# Reading an antibody's interface with RBM26

An arginine projects from a loop of human RNA-binding protein 26 (RBM26), with a phenylalanine beside it. This loop lies within the site addressed by the antibody Fv studied here. The structures and binding outcomes are all computed predictions, with no measured affinities behind them.

Target sequence: TKLELRKVPPELNNISKLNEHFSRFGTLVNLQVAYNGDPEGALIQFATYEEAKKAISSTEAVLNNRFIKVYWHRE

Starting antibody: VH: QVQLQESGAGLVKPSETLSLTCGVAGGSFSNYYWSWIRQPPGKGLEWIGEIYHSGSTNYNPSLKSRVTISVDTSKSQFSLKLSSVTAADTAVYYCARSPFYSYTDTAWFDYWGQGTLVTVSS VL: DIQMTQSPSILSASVGDRVTITCRASQSIFSWLAWYQQKPGKAPTLVIYDASSLESGVPSRFSGTESGTEFTLTISSLQPDDFATYYCQQYDYYPLTFGQGTKLEIK

Co-folded model of the target and the binder:
């Protein structure tokens, strides 16, 4: 249910901006900026797998920046 | 095969607005970025900006205050308006397509229009 | 902005020569670089993407390599059709930027 972001510009890597984009896909239960010490990284956790799947399958660029990358989080 | 073609006035007076349209034939209009790129005579290439089929835009900061790019998905067209032009805006203007994937960077330009010269002259 | 610096600006060569054109990025861009060929009066055409991947329909005499922030386009045996101007382009971050170009001329 967790998605990991890479290459988020630091000026956009904040809770308000990420919540604005990702809440459209479902309920966010966890949101961490600067994830794992990476100022350009973030972690997004949805309440359900279906919501996370909807988010990663989107054809819309995250925060209108097509260089931001979205992966399934493995842990 | 995808084909792109620029159209619009080839002569624009200083201080006025340059206006171009790119028609897209063949292939899907959706899920691609559509860009304007210009080349002053005898010089290199400058990316002006891009638009997604949803209407989302990104502009070169050097031109941002003067650029508007728009899309009409029902006509498979996108357009460029560049305001307050000067002689420095004289260039061949190209429209171009780039793919998009959320998992990798793919912002190369795989299809280009033939280009149209726009001259800014009093 | 990521600056792309090409060298040389002009390269004179003969048919059959092996030629090398370089492009240096002002910061790491990983492999997110493309090479284009442009003939007079025509639009650029894609030759290489992802630093080393050959676009469909491009002759195998073209190749791309990278080392750190330097990228190299090589033509192993120059043909008459290859005389053109070549541009590199990075796509790691906005704005998308091109090198200034290398004009490949017949000697």
């Amino acid at each position: 249910t967790k998605l990991e972001l890479r290459k988020v510009p630091p000026e956009l890597n904040n809770i308000s901006k990420l919540n604005e984009h990702f809440s459209r896909f479902g309920t966010l239960v966890n949101l961490q900026v600067a994830y794992n010490g990476d100022p350009e990284g973030a972690l997004i956790q949805f309440a359900t797998y279906e919501e996370a799947k909807k988010a990663i399958s989107s054809t819309e660029a995250v925060l209108n920046n097509r260089f931001i990358k979205v992966y399934w989080h493995r842990e | 095969q995808v084909q792109l073609q620029e159209s619009g006035a080839g002569l624009v007076k200083p201080s006025e607005t340059l206006s171009l349209t790119c028609g897209v034939a063949g292939g899907s209009f959706s899920n691609y970025y559509w860009s304007w790129i210009r080349q002053p005579p005898g010089k290199g290439l400058e990316w002006i900006g891009e638009i997604y089929h949803s209407g989302s835009t990104n502009y070169n900061p050097s031109l941002k205050s003067r650029v508007t790019i728009s899309v009409d998905t029902s006509k498979s067209q996108f357009s460029l308006k560049l305001s307050s032009v000067t002689a420095a805006d004289t260039a061949v203007y190209y429209c171009a397509r780039s793919p998009f994937y959320s998992y990798t960077d793919t912002a190369w330009f795989d299809y280009w229009g033939q280009g149209t010269l726009v001259t800014v002259s009093s | 902005d990521i600056q792309m610096t090409q060298s040389p600006s002009i390269l004179s060569a003969s048919v059959g020569d092996r030629v090398t054109i370089t492009c240096r990025a002002s910061q790491s861009i990983f492999s997110w670089l493309a090479w284009y060929q442009q003939k007079p009066g025509k639009a650029p055409t894609l030759v290489i993407y992802d630093a080393s991947s050959l676009e469909s329909g491009v002759p195998s005499r073209f190749s791309g390599t990278e080392s750190g922030t330097e990228f190299t386009l090589t033509i192993s045996s120059l043909q008459p059709d290859d005389f053109a101007t070549y541009y590199c382009q990075q796509y790691d971050y906005y704005p998308l930027t091109f090198g200034q170009g290398t004009k490949l001329e017949i000697k």

H: and L: mark the antibody's heavy and light chains, and residues without a prefix belong to the target. Numbering is sequential along each chain.

In the starting model, the arginine, Arg66, forms a salt bridge with H:Glu50 and hydrogen bonds with H:Ser98 and the backbone of H:Pro99. Its neighbour Phe67 rests against both CDR-H3 and CDR-L3.

## H:Ser98Glu

Would H:Ser98Glu make the binder better? Probably not; it looks worse in the prediction. The CDR-H3 serine hydrogen-bonds to Arg66, whereas the glutamate variant cannot be placed reliably. An acid might seem a natural partner for arginine, but H:Glu50 already fills that role, and a second may crowd or repel it.

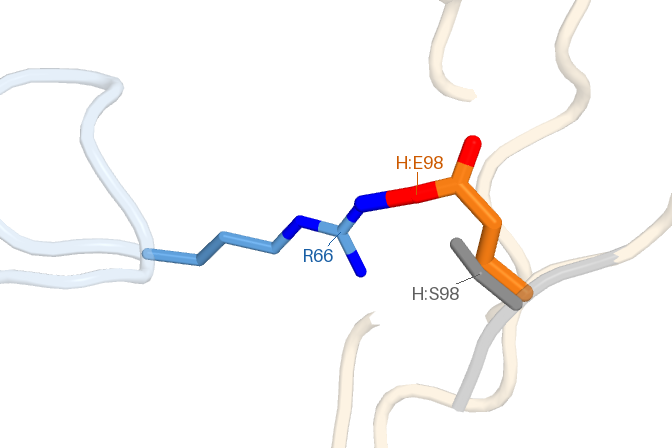
H:Ser98Glu beside Arg66, with the old side chain in gray, the new one in orange and the target in blue. The close-ups each come from a single predicted structure, whose polar contacts are dashed; only those that persist from model to model count as bonds in the text.

## L:Tyr93His

Could L:Tyr93His give the binder a tighter hold on the target? No, the predicted hold stays similar. The CDR-L3 tyrosine lies against Lys7 and hydrogen-bonds to Glu40, while histidine only grazes Phe67. A new hydrogen bond from H:Asn31 to Thr59 may offset the loss. The change is not kept.

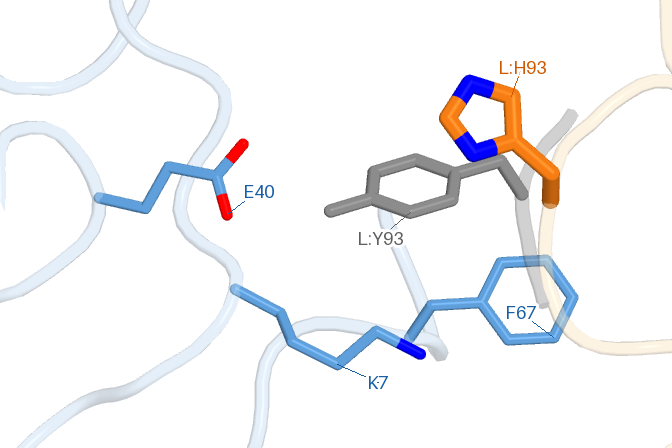
L:Tyr93His with the target's Lys7, Glu40 and Phe67.

## H:Asn58Glu

Is the H:Asn58Glu candidate predicted to be the better binder here? No, it is predicted to be worse. The CDR-H2 asparagine hydrogen-bonds to the backbone of Asn64. The glutamate model is too uncertain to read, but one plausible cause is that a carboxylate cannot donate a hydrogen bond as an amide can.

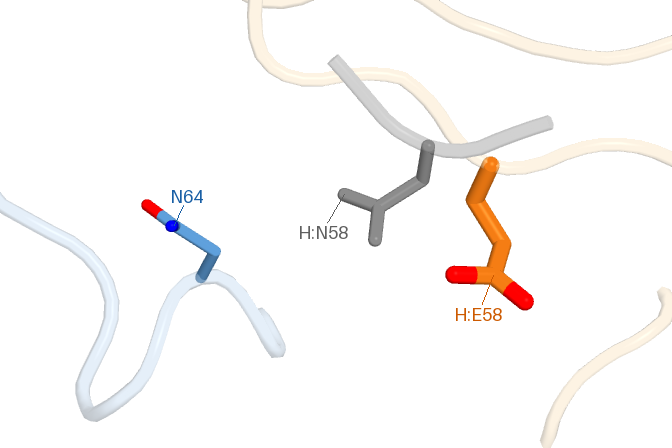
H:Asn58Glu with the target's Asn64.

## L:Tyr93Arg

Does L:Tyr93Arg leave binding unchanged? No, predicted binding goes up. Arginine gives up the tyrosine's contacts with Lys7 and Glu40 and merely brushes Phe67, while neighbouring L:Tyr94 gains contact with Arg66. Histidine makes much the same trade at this position without benefit, so the arginine's own contacts do not explain the gain. This candidate becomes the best design so far.

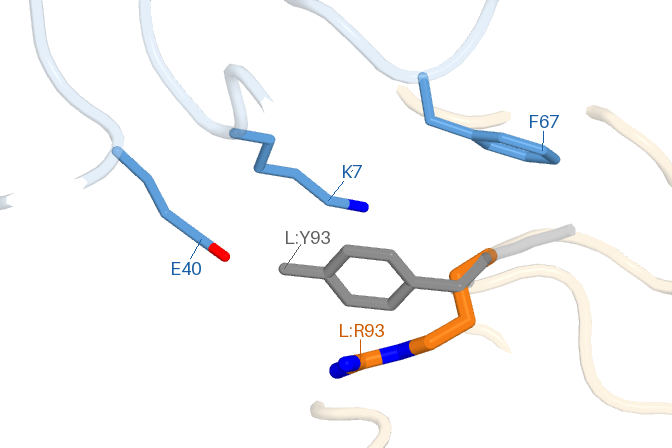
L:Tyr93Arg with the target's Lys7, Glu40 and Phe67.

## H:Thr57Gln

Would H:Thr57Gln improve the binder? Probably not; computed binding looks unchanged. Both residues hydrogen-bond to Asn64 through the CDR-H2 backbone, which may be why the side chain matters little. A backbone hydrogen bond between H:Ser102 and Val70 disappears at no evident cost. Threonine stays.

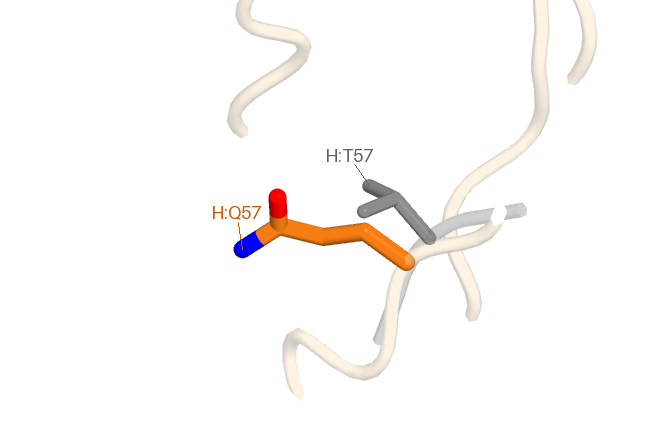
H:Thr57Gln, with no target residue near enough to be drawn.

## H:Ala107Asn

Could H:Ala107Asn tighten the hold on the target? No, the modelled hold is looser. The CDR-H3 alanine sits against Phe67. Asparagine keeps that contact and adds a hydrogen bond to Arg66, but among other shifts, Arg66 loses its bonds to H:Ser98 and H:Pro99, and H:Asp105 leaves Phe67. The larger side chain seems to disturb more than its new bond repays, and it is not kept.

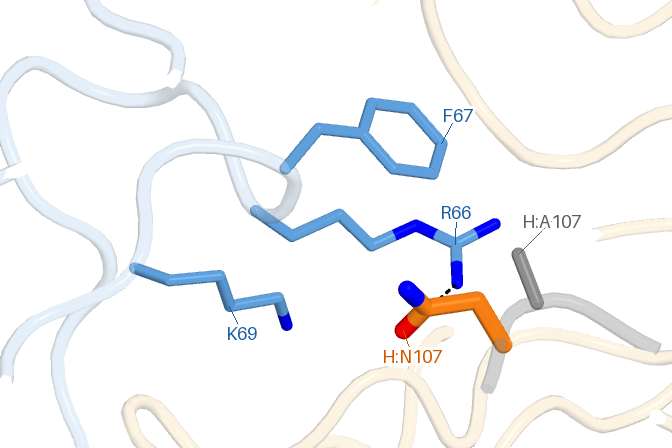
H:Ala107Asn with the target's Arg66, Phe67 and Lys69.

## H:Ala107Gly

Is the H:Ala107Gly candidate predicted to be the better binder? Yes, it is predicted to be far better. Without alanine's methyl group against Phe67, glycine scarcely reaches that residue or Arg66. Elsewhere, H:Phe100 settles against Thr59, and H:Tyr103 against Ile56 and Ser58, although H:Tyr52 loses its packing on Thr59 and Glu60, and H:Pro99 its bond to Arg66.

Glycine's small size and backbone freedom probably let CDR-H3 seat its aromatic rings better. The change joins L:Tyr93Arg in the best design so far.

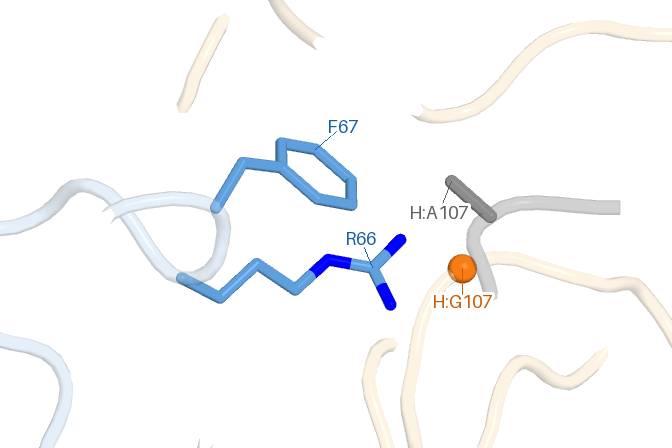
H:Ala107Gly with the target's Arg66 and Phe67.

## L:Phe30Ser

Does L:Phe30Ser leave binding unchanged? Yes, predicted binding is about the same. In the best design so far, this CDR-L1 phenylalanine leans on Lys7, which serine hardly reaches. L:Asp92 also loses its packing against Lys7, and L:Arg93 loses a salt bridge that it has by now formed with Glu40. The ring appears dispensable, but serine offers no advantage and is set aside.

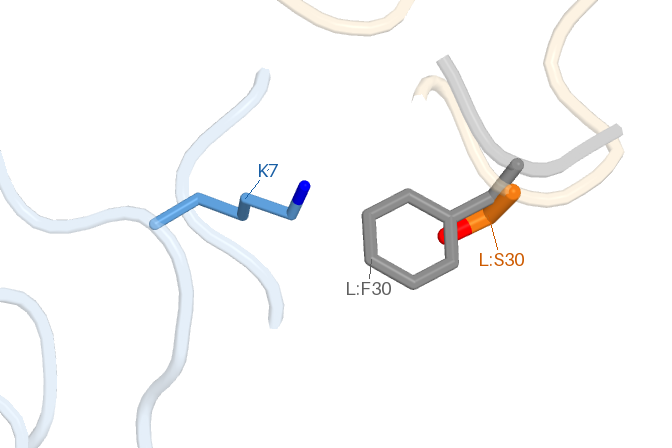
L:Phe30Ser with the target's Lys7.

## L:Asp92Gln

Would L:Asp92Gln make the binder better? Probably not; the prediction looks unchanged. The CDR-L3 aspartate forms a salt bridge with Lys7. Glutamine stays against that lysine and hydrogen-bonds to it through both side chain and backbone, which may compensate for the missing charge. H:Asn58 gains a bond to Asn64, while L:Phe30 parts from Lys7. Aspartate stays.

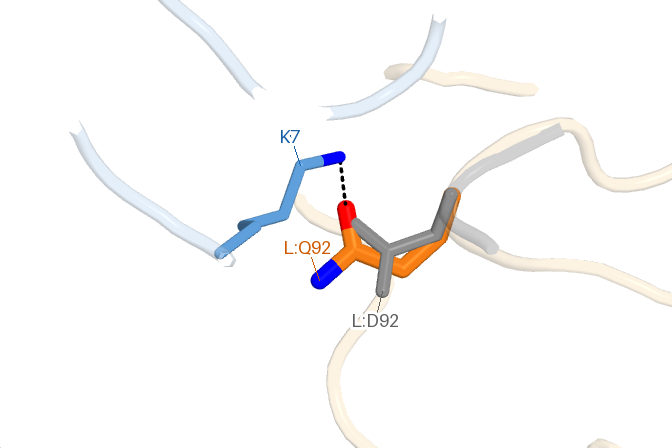
L:Asp92Gln with the target's Lys7.

## H:Ser56Gln

Could H:Ser56Gln give the binder a firmer hold? No, the hold is expected to stay similar. The CDR-H2 serine only skims Asn64, whereas the longer glutamine lies against it and hydrogen-bonds to its backbone. H:Thr104 also gains contact with Lys69, but H:Thr57 loses its bond to Asn64 and L:Asp92 its packing against Lys7. Gains and losses appear to cancel, and serine remains.

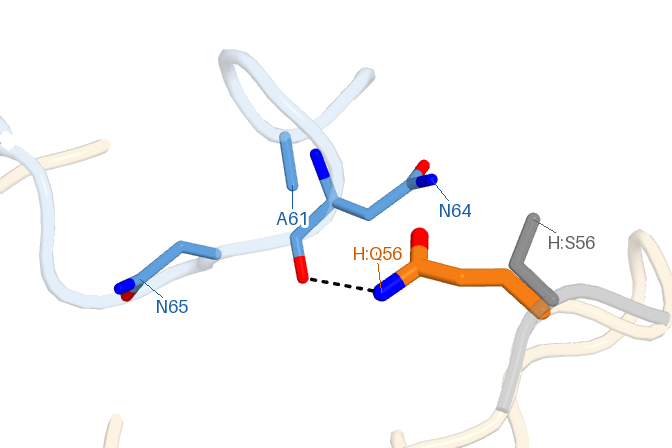
H:Ser56Gln with the target's Ala61, Asn64 and Asn65.

## L:Phe30Asp

Is the L:Phe30Asp candidate predicted to bind better? Yes, it is predicted to be slightly better. A salt bridge with Lys7 replaces the ring's contact with that lysine. Since serine at this position makes little difference, the small gain probably comes from adding a negative charge rather than from removing the ring. The change is carried into the best design so far.

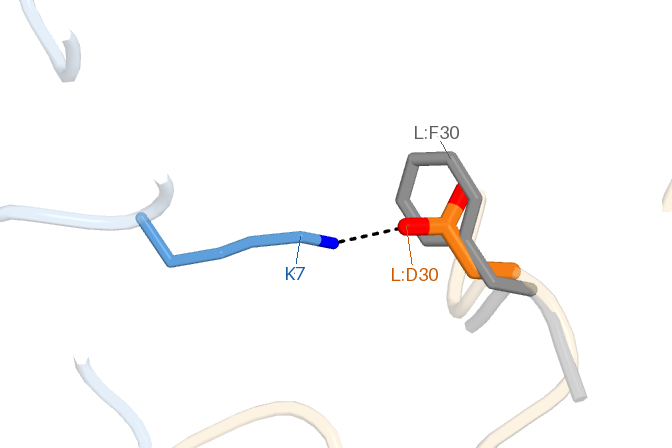
L:Phe30Asp with the target's Lys7.

## H:Phe100Tyr

Does H:Phe100Tyr leave binding unchanged? No, computed binding goes down. The CDR-H3 phenylalanine spans Thr59, Glu60, Ala61 and Arg66, while tyrosine retains only Ala61 and Arg66. H:Tyr103 also loses contact with Glu60 and Ala61, along with its backbone bond to Lys69. The added hydroxyl may fit poorly here and shift both rings, so phenylalanine stays.

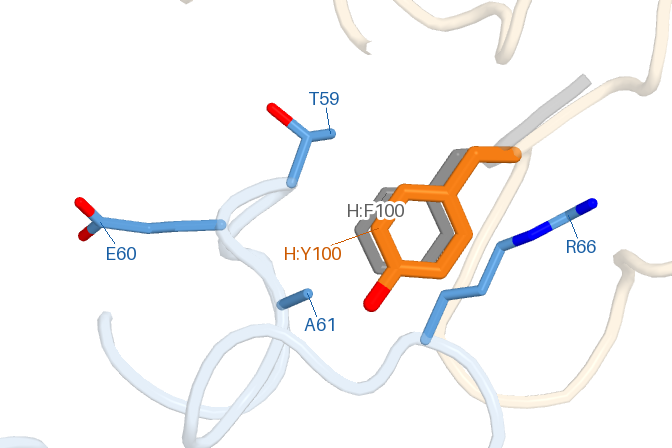
H:Phe100Tyr with the target's Thr59, Glu60, Ala61 and Arg66.

## H:Thr106Trp

Would H:Thr106Trp make a better binder? Probably not; it looks far worse in the prediction. This CDR-H3 threonine nestles against Arg66 and Phe67 and hydrogen-bonds to the arginine. Tryptophan lies against Phe67 and Lys69 instead, and H:Ser98 loses its own bond to Arg66. H:Phe100 and H:Tyr103 each give up some packing too. The bulky indole probably disrupts the close polar fit around the arginine.

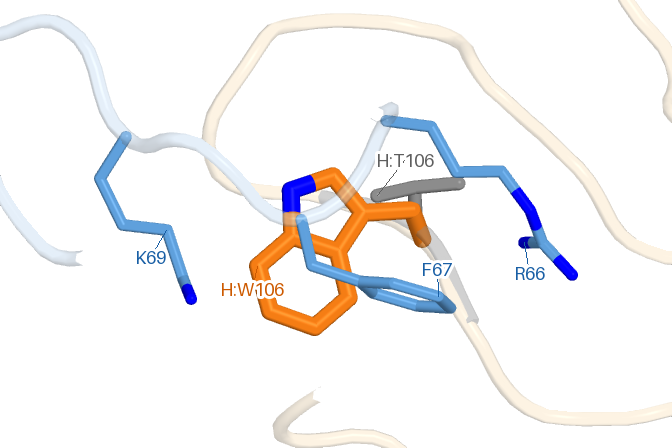
H:Thr106Trp with the target's Arg66, Phe67 and Lys69.

## L:Tyr91Arg

Could L:Tyr91Arg give a tighter hold on the target? No, the predicted hold is far looser. Both residues touch Phe67 from CDR-L3, but arginine brings a positive charge close to Lys69. H:Asn31 lets go of Thr59 and H:Phe100 of Glu60, although H:Tyr103 gains a hydrogen bond to His21. Charge repulsion is a likely contributor, and tyrosine stays.

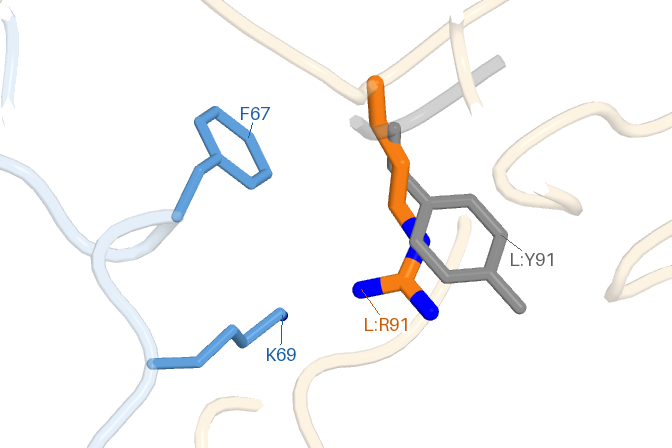
L:Tyr91Arg with the target's Phe67 and Lys69.

## What RBM26 wants from a binder

The best design overall combines L:Tyr93Arg, H:Ala107Gly and L:Phe30Asp. It is predicted to bind far better than the starting antibody, and its interface is modelled with confidence.

Its sequence: VH: QVQLQESGAGLVKPSETLSLTCGVAGGSFSNYYWSWIRQPPGKGLEWIGEIYHSGSTNYNPSLKSRVTISVDTSKSQFSLKLSSVTAADTAVYYCARSPFYSYTDTGWFDYWGQGTLVTVSS VL: DIQMTQSPSILSASVGDRVTITCRASQSIDSWLAWYQQKPGKAPTLVIYDASSLESGVPSRFSGTESGTEFTLTISSLQPDDFATYYCQQYDRYPLTFGQGTKLEIK

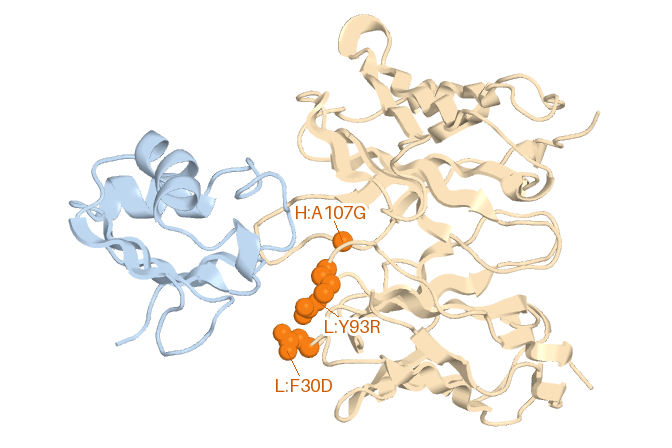
The whole final complex, with the target in pale blue, the binder in pale orange and the side chains that differ from the start as orange spheres.

The predictions favor a compact polar setting for Arg66, with an acid at H:Glu50 and small hydroxyl side chains at H:Ser98 and H:Thr106. Phe67 is met by the aromatic and hydrophobic side chains of L:Tyr91, L:Tyr94 and L:Leu96. Glycine is preferred at H:107, apparently because it helps the rings of H:Phe100 and H:Tyr103 cover the surface from Ile56 to Val62. In CDR-H2, the amide of H:Asn58 suits the backbone of Asn64.

Near Lys7, the predictions mildly favor an acid at L:30 and accept either aspartate or glutamine at L:92. They also favor arginine at L:93, which pairs with Glu40 in the final model despite lying near Lys7, though the reason for its benefit remains uncertain.

They disfavor glutamate at H:58 or H:98, added bulk at H:106 or H:107, a hydroxyl on the H:Phe100 ring, and a positive charge at L:91 beside Lys69.